The target is a bacterial protein of the GIY-YIG nuclease family, and the binder is a nanobody of 117 residues.

Target sequence: MKNVTYILKCSDNSLYTGWTNDIKHRLKMHNEGKGAKYTRGRGPVELVYLEEFDTKQEAMSKEAKIKRLTRKEKLLLIENYQQEQKLNLEH

Starting nanobody: QWQLVESGGGLVQAGGSLRLSCTASGFSLGNRNVGWYRQTAGNEREWVAFIYIGNITIYADSVKGRFTISRDNAKNTVYLQMNSLKPEDTAVYYCAAYDRRRNAYSWGQGTPVTVSS

Backbone model:
Amino acid sequence: MKNVTYILKCSDNSLYTGWTNDIKHRLKMHNEGKGAKYTRGRGPVELVYLEEFDTKQEAMSKEAKIKRLTRKEKLLLIENYQQEQKLNLEH
Amino acid sequence: QWQLVESGGGLVQAGGSLRLSCTASGFSLGNRNVGWYRQTAGNEREWVAFIYIGNITIYADSVKGRFTISRDNAKNTVYLQMNSLKPEDTAVYYCAAYDRRRNAYSWGQGTPVTVSS
């Protein structure tokens, strides 16, 4: 299982940052309303950022860094990430 | 402007297969989260399968191992391959993609699936 830091966009347009070693299980829990308290009642969620790490400690460290960002900074991070993913998909 | 059109539904015997298609116009599905939902009369829509960025896929327990969601970016289409169909899979199937401008999901009109025993 890969360690990841992720950002979800909820149905109310709010952003949730988390980390997990099982992204499929975590996304299933969020969609079933069994995820983090913050995301309950705000589903279905959209996965807008995903970064993989070799260690749990790295994923937790990145999560903490992202949580300190303002909303505008998070949106810029997400936009840059999605632009990179779009370029990779086209190749 | 944004439109999602489901197709591929119909009548099928239990144990059979169908492939549903969800084709978008006015926007790209390629770098988006796309989901399939289903609804029976008198009940709320329930999620069935999602495909996320990075082609991460998840399935509801009731369909895992029988249904497969996939994406064809060249055709701007997301598929739901439904194998080993059961009468309890009978529902209207909807695809959904999040419309960031409206802060809401855009839904198709639905494609009905009937599985006879």

The site centres on the target's P44–L50 stretch, a loop running into a strand. Around it lie a helix bearing K24, L27, K28, N31 and E32, a helical segment from Y81 to L89, and a polar patch at K9, S11 and N13. Residues are numbered sequentially along each chain, without an antibody numbering scheme. Every structure and binding effect described here is computed, not measured. Each trial alters the template, meaning the best design so far.

The first trial is N103→D in CDR3, where the asparagine hydrogen-bonds to the backbone of target S11 and rests against N13. The variant is predicted to perform on par with the template, which stays unchanged. The aspartate forms a salt bridge with target K9, while binder Y98 loses its contact with that lysine. One set of interactions appears to replace another of similar worth.

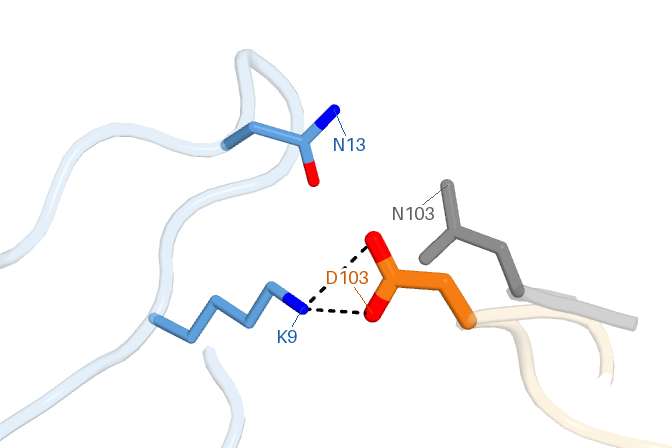
N103→D near target K9 and N13, with the old binder laid onto the new pose, the old side chain gray, the new one orange and target residues blue. Dashes in these pictures mark polar contacts in a single prediction; a bond that most other predictions lack is treated as absent in the text.

N33→D/I56→Q/N103→D combines that mutation with changes in CDR1 and CDR2. Binder N33 hydrogen-bonds to target E46 and the L47 backbone, and binder I56 touches target I23. The combination greatly weakens predicted affinity, and no reliable pose emerges. An aspartate beside target E46 could be repelled, but the mutations' effects cannot be separated.

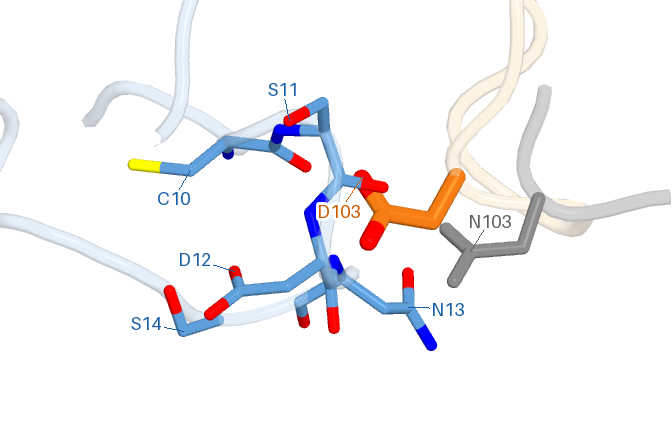
N103→D beside target residues C10 to S14, with the variant laid onto the earlier design's pose.

I53→F enlarges a CDR2 side chain that lies against target L47, V48 and Y81. The variant is expected to bind about as well as the template and is not kept. The ring retains those neighbours and reaches target Y49 and L50, but among other shifts, binder N33 loses its hydrogen bond to target E46. Losses elsewhere may offset the broader hydrophobic contact.

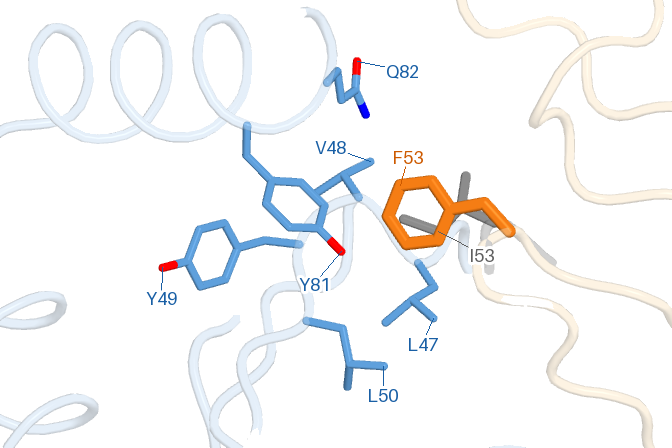
I53→F with target L47 to L50, Y81 and Q82.

Y52→R replaces a CDR2 tyrosine that sits against target L27 and L47 and hydrogen-bonds to target N31. In the model, this hurts binding severely. The variant cannot be placed with confidence, plausibly because a flexible, charged side chain is a poor substitute for a ring lying against leucines.

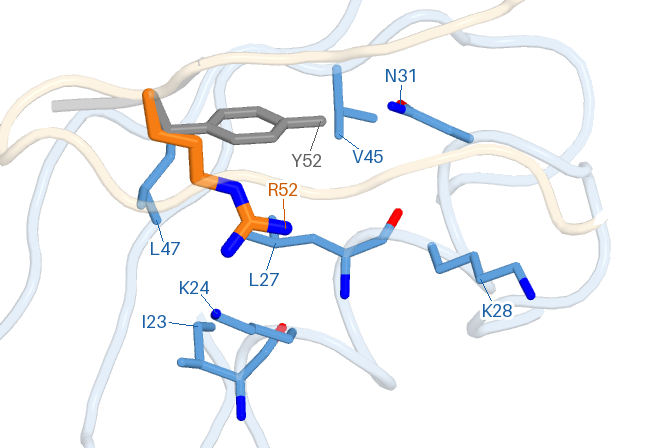
Y52→R near target L27, N31 and L47, with the variant laid onto the earlier design's pose.

Y52→N puts a small, neutral amide in place of the same tyrosine. Against the target, this variant is predicted to perform far worse than the template, again without a dependable pose. Asparagine can form hydrogen bonds, but it probably lacks the reach and nonpolar surface that tyrosine supplies.

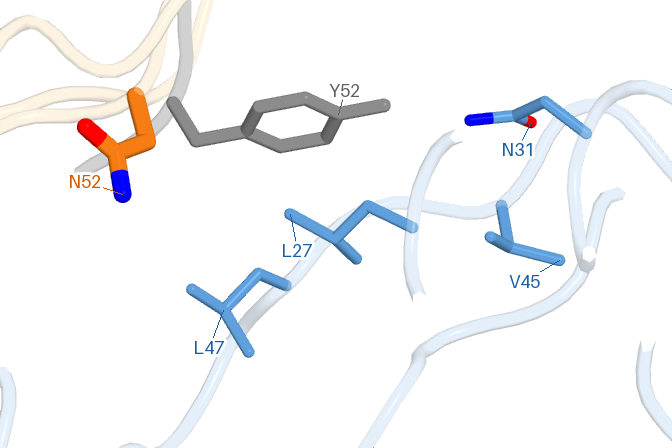
Y52→N with target L27, N31, V45 and L47.

The binder's own N31, in CDR1, hydrogen-bonds to the backbone of target Q82, and the next trial is N31→L. The mutation improves predicted affinity, and the variant becomes the template. Leucine settles against target Q85, K86 and L89. Binder I53 also shifts toward that helix, and binder N33 trades its hydrogen bond to target E46 for one to the V45 backbone. The likely gain is hydrophobic, since the stems of glutamine and lysine can join a leucine in forming a nonpolar patch.

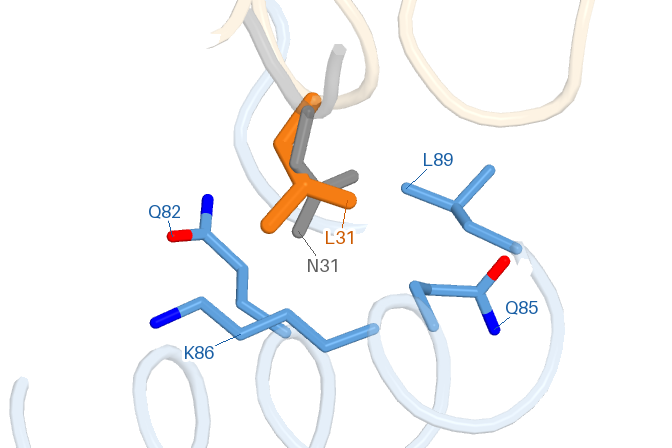
N31→L with target Q82, Q85, K86 and L89.

F50→T shrinks a CDR2 residue whose ring leans on target N31. The variant is computed to bind worse and is set aside. Threonine only grazes that asparagine, binder N33 loses its bond to target V45, and binder I53 moves from target Q82 and Q85 back to V48. In this template, the ring may support the arrangement that arrives with binder L31.

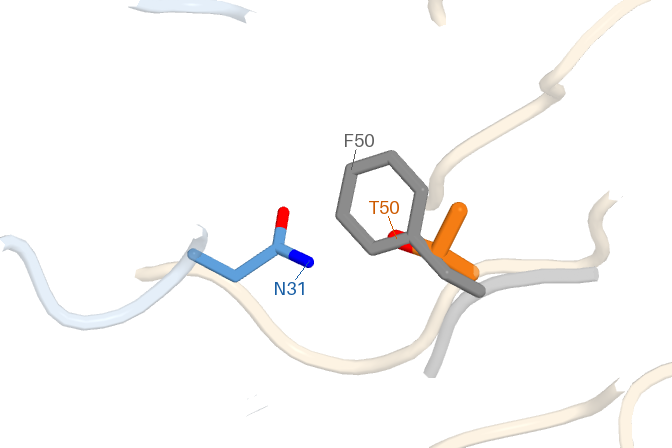
F50→T beside target N31.

G30→S adds a side chain in CDR1, where glycine makes only glancing contact with target L89. The calculation finds that this neither helps nor hurts binding, so glycine stays. Serine is just as peripheral, which may explain the indifference. Binder I53 again leaves target Q82 and Q85, suggesting that those contacts matter little by themselves.

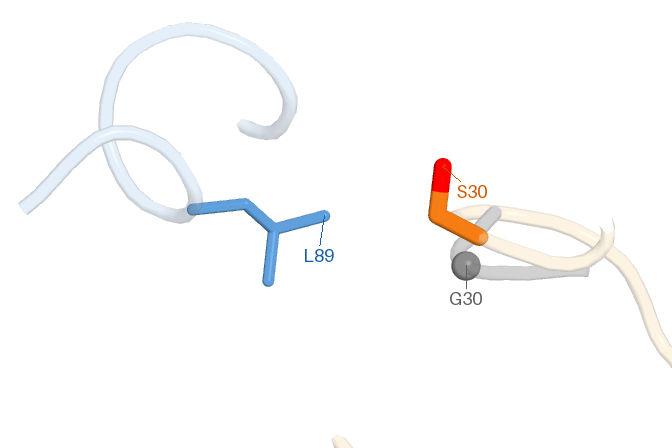
G30→S beside target L89.

N33→Q/G54→L/R100→S changes every CDR. In the template, N33 bonds to the backbone of target V45 and touches E46, G54 has no lasting contact, and R100 forms a salt bridge with target E46. The variant is predicted to outperform the template, and all three mutations are carried forward. Q33 hydrogen-bonds to the backbone of target V45 and L47, and L54 meets target L50. S100 hydrogen-bonds to target E46 and, through its own backbone, to target K9. A longer amide, added hydrophobic contact and a compact polar residue could each contribute, but this trial singles out none.

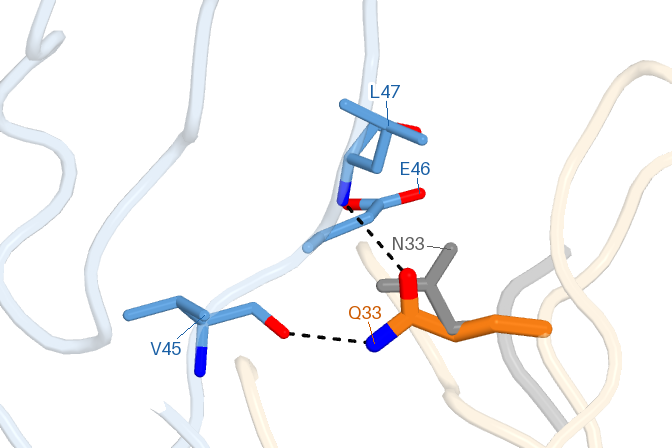
N33→Q with target V45, E46 and L47.

I58→N alters a CDR2 residue nestled among target K24, L27 and K28. The mutation sharply weakens computed affinity and leaves no trustworthy pose. The leucine and the lysine stems probably form a greasy seat, where an amide would shed water without finding partners in return.

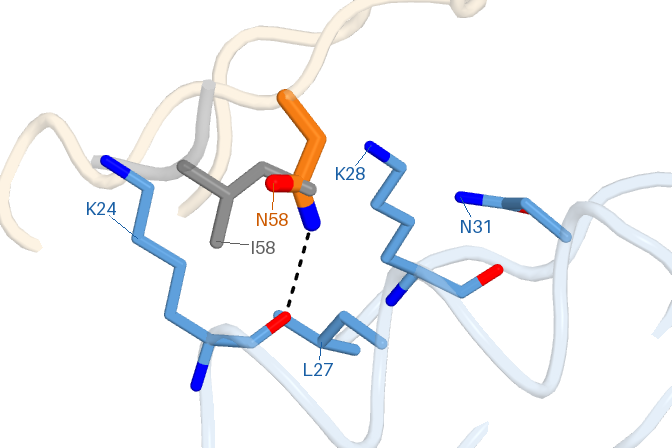
I58→N with target K24, L27, K28 and N31.

Y98→A removes a CDR3 ring that covers target P44 and E46. The variant is expected to bind worse. Alanine still touches E46 but no longer reaches P44, and binder W47 and N103 also lose interactions. Aromatic rings stack well on proline, so losing that pairing is a reasonable explanation.

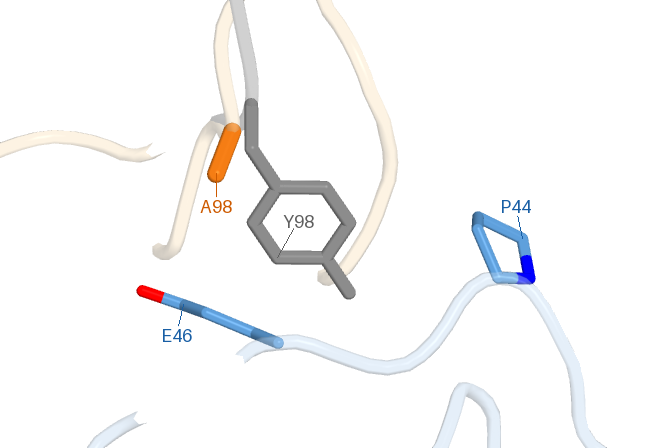
Y98→A with target P44 and E46.

L31→D/I53→V/I58→M changes residues across the interface. Binder L31 lies along target Q82, Q85, K86 and L89, I53 meets target L47, Y49 and Y81, and I58 occupies its seat by target L27. Together the mutations badly hurt modelled binding, and the pose is uncertain. A charge on the nonpolar patch, a shorter side chain or a more flexible one could each be responsible.

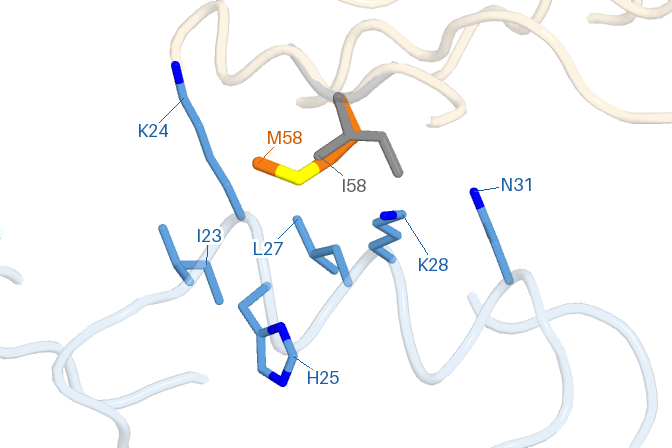
I58→M near target K24, L27 and K28, with the variant laid onto the earlier design's pose.

Y52→V substitutes a small hydrophobic residue for the tyrosine that spans target L27, L47 and N31. The variant's predicted performance falls far below the template's. Valine scarcely reaches the leucines, and its side chain cannot hydrogen-bond. Taken with arginine and asparagine, it suggests that this position needs a large, flat nonpolar surface, perhaps with the hydroxyl as well.

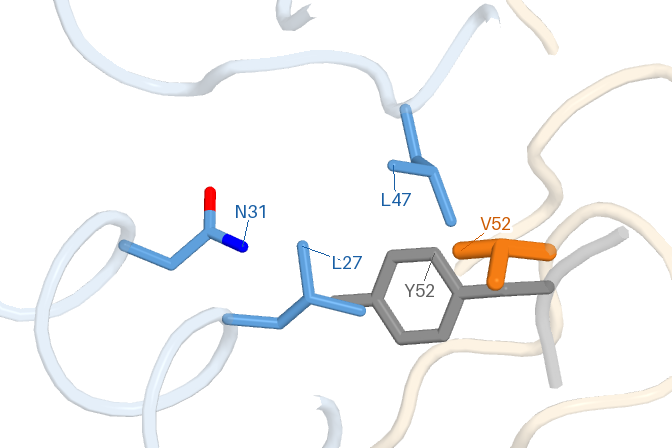
Y52→V with target L27, N31 and L47.

F50→T returns, now on the template carrying Q33, L54 and S100, where the phenylalanine still contacts target N31. This time it improves predicted affinity and is kept. Threonine again only brushes the asparagine, and the other change, binder D61 approaching the like-charged target E32, would ordinarily be unfavorable. The contacts do not explain the gain, but the reversal shows that a mutation's computed effect can depend on the rest of the binder.

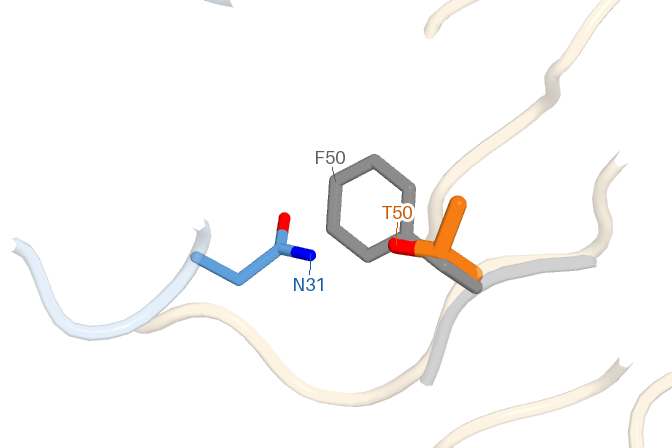
F50→T next to target N31.

Q33→K replaces the CDR1 amide that bonds to the backbone of target V45 and L47. The variant is predicted to bind far worse. Lysine keeps the V45 bond, loses the L47 bond and forms no salt bridge with nearby target E46. Binder Y52 also loses its hydrogen bond to target N31. An amide both donates and accepts hydrogen bonds, which probably suits this exposed backbone better than a side chain that only donates.

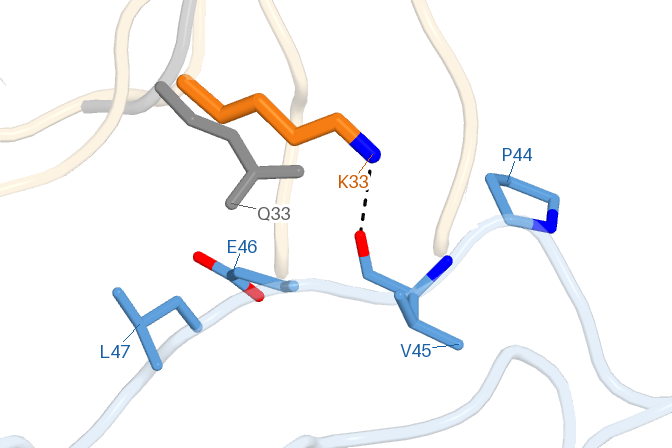
Q33→K with target P44, V45, E46 and L47.

S100→R restores the original CDR3 arginine where serine engages target K9 and E46. Evaluated on this template, the reversal greatly hurts predicted binding. Arginine does not recover its salt bridge with E46 and instead lies near the positive K9. Binder L54 and I56 lose target L50, and binder Y98 loses target P44. Repulsion and bulk may unsettle the interface, so serine is favored in this setting, although arginine finds a partner in earlier templates.

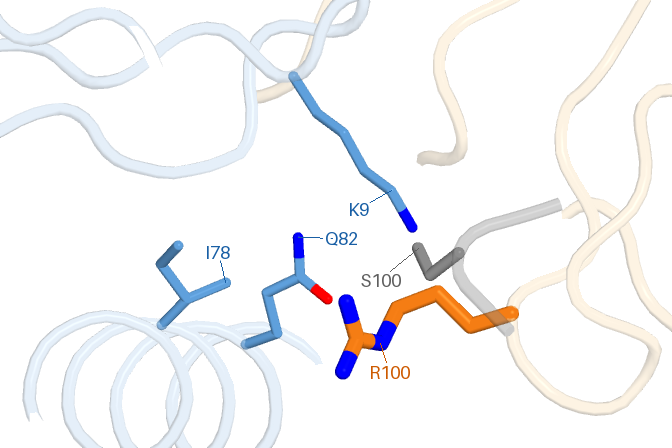
S100→R with target K9, I78 and Q82, the old binder laid onto the new pose.

The best design overall carries N31→L/N33→Q/F50→T/G54→L/R100→S. It is predicted to bind far better than the starting nanobody, and its interface is modelled with moderate confidence.

Final nanobody: QWQLVESGGGLVQAGGSLRLSCTASGFSLGLRQVGWYRQTAGNEREWVATIYILNITIYADSVKGRFTISRDNAKNTVYLQMNSLKPEDTAVYYCAAYDSRRNAYSWGQGTPVTVSS

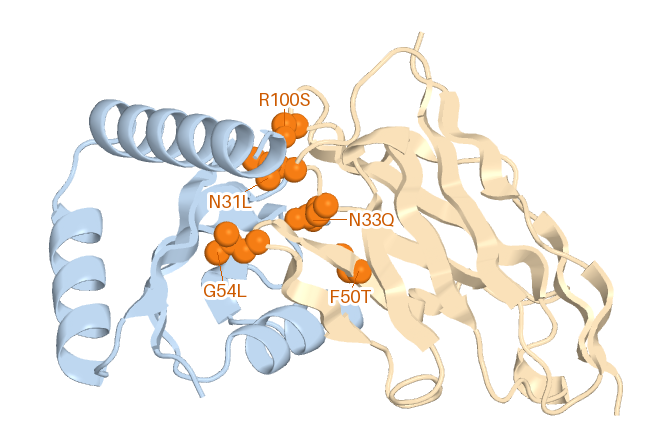
The whole final complex, with the target pale blue, the binder pale orange and side chains that differ from the start as orange spheres.

For this target, the predictions favor hydrophobic contact arranged around hydrogen bonds to the central stretch of backbone. Binder position 52 is best served by tyrosine, against target L27, L47 and N31, and position 58 by a nonpolar residue such as isoleucine among target K24, L27 and K28. Leucine at binder position 31 suits the target helix around L89, and an aromatic ring at 98 covers target P44. Binder I53 and L54 extend the nonpolar contact along the target strand, though phenylalanine at 53 adds no clear benefit and L54 is never tested alone. Among polar residues, the predictions favor glutamine at binder position 33, for the backbone of target V45 and L47, and serine at 100, between target K9 and E46.

They disfavor small or charged replacements at binder position 52, an amide at 58, truncation at 98, lysine at 33 and, in the final setting, arginine at 100. A nearby target glutamate is thus not reason enough to add a positive charge. Threonine at 50 is favored only in the template that already holds Q33, L54 and S100.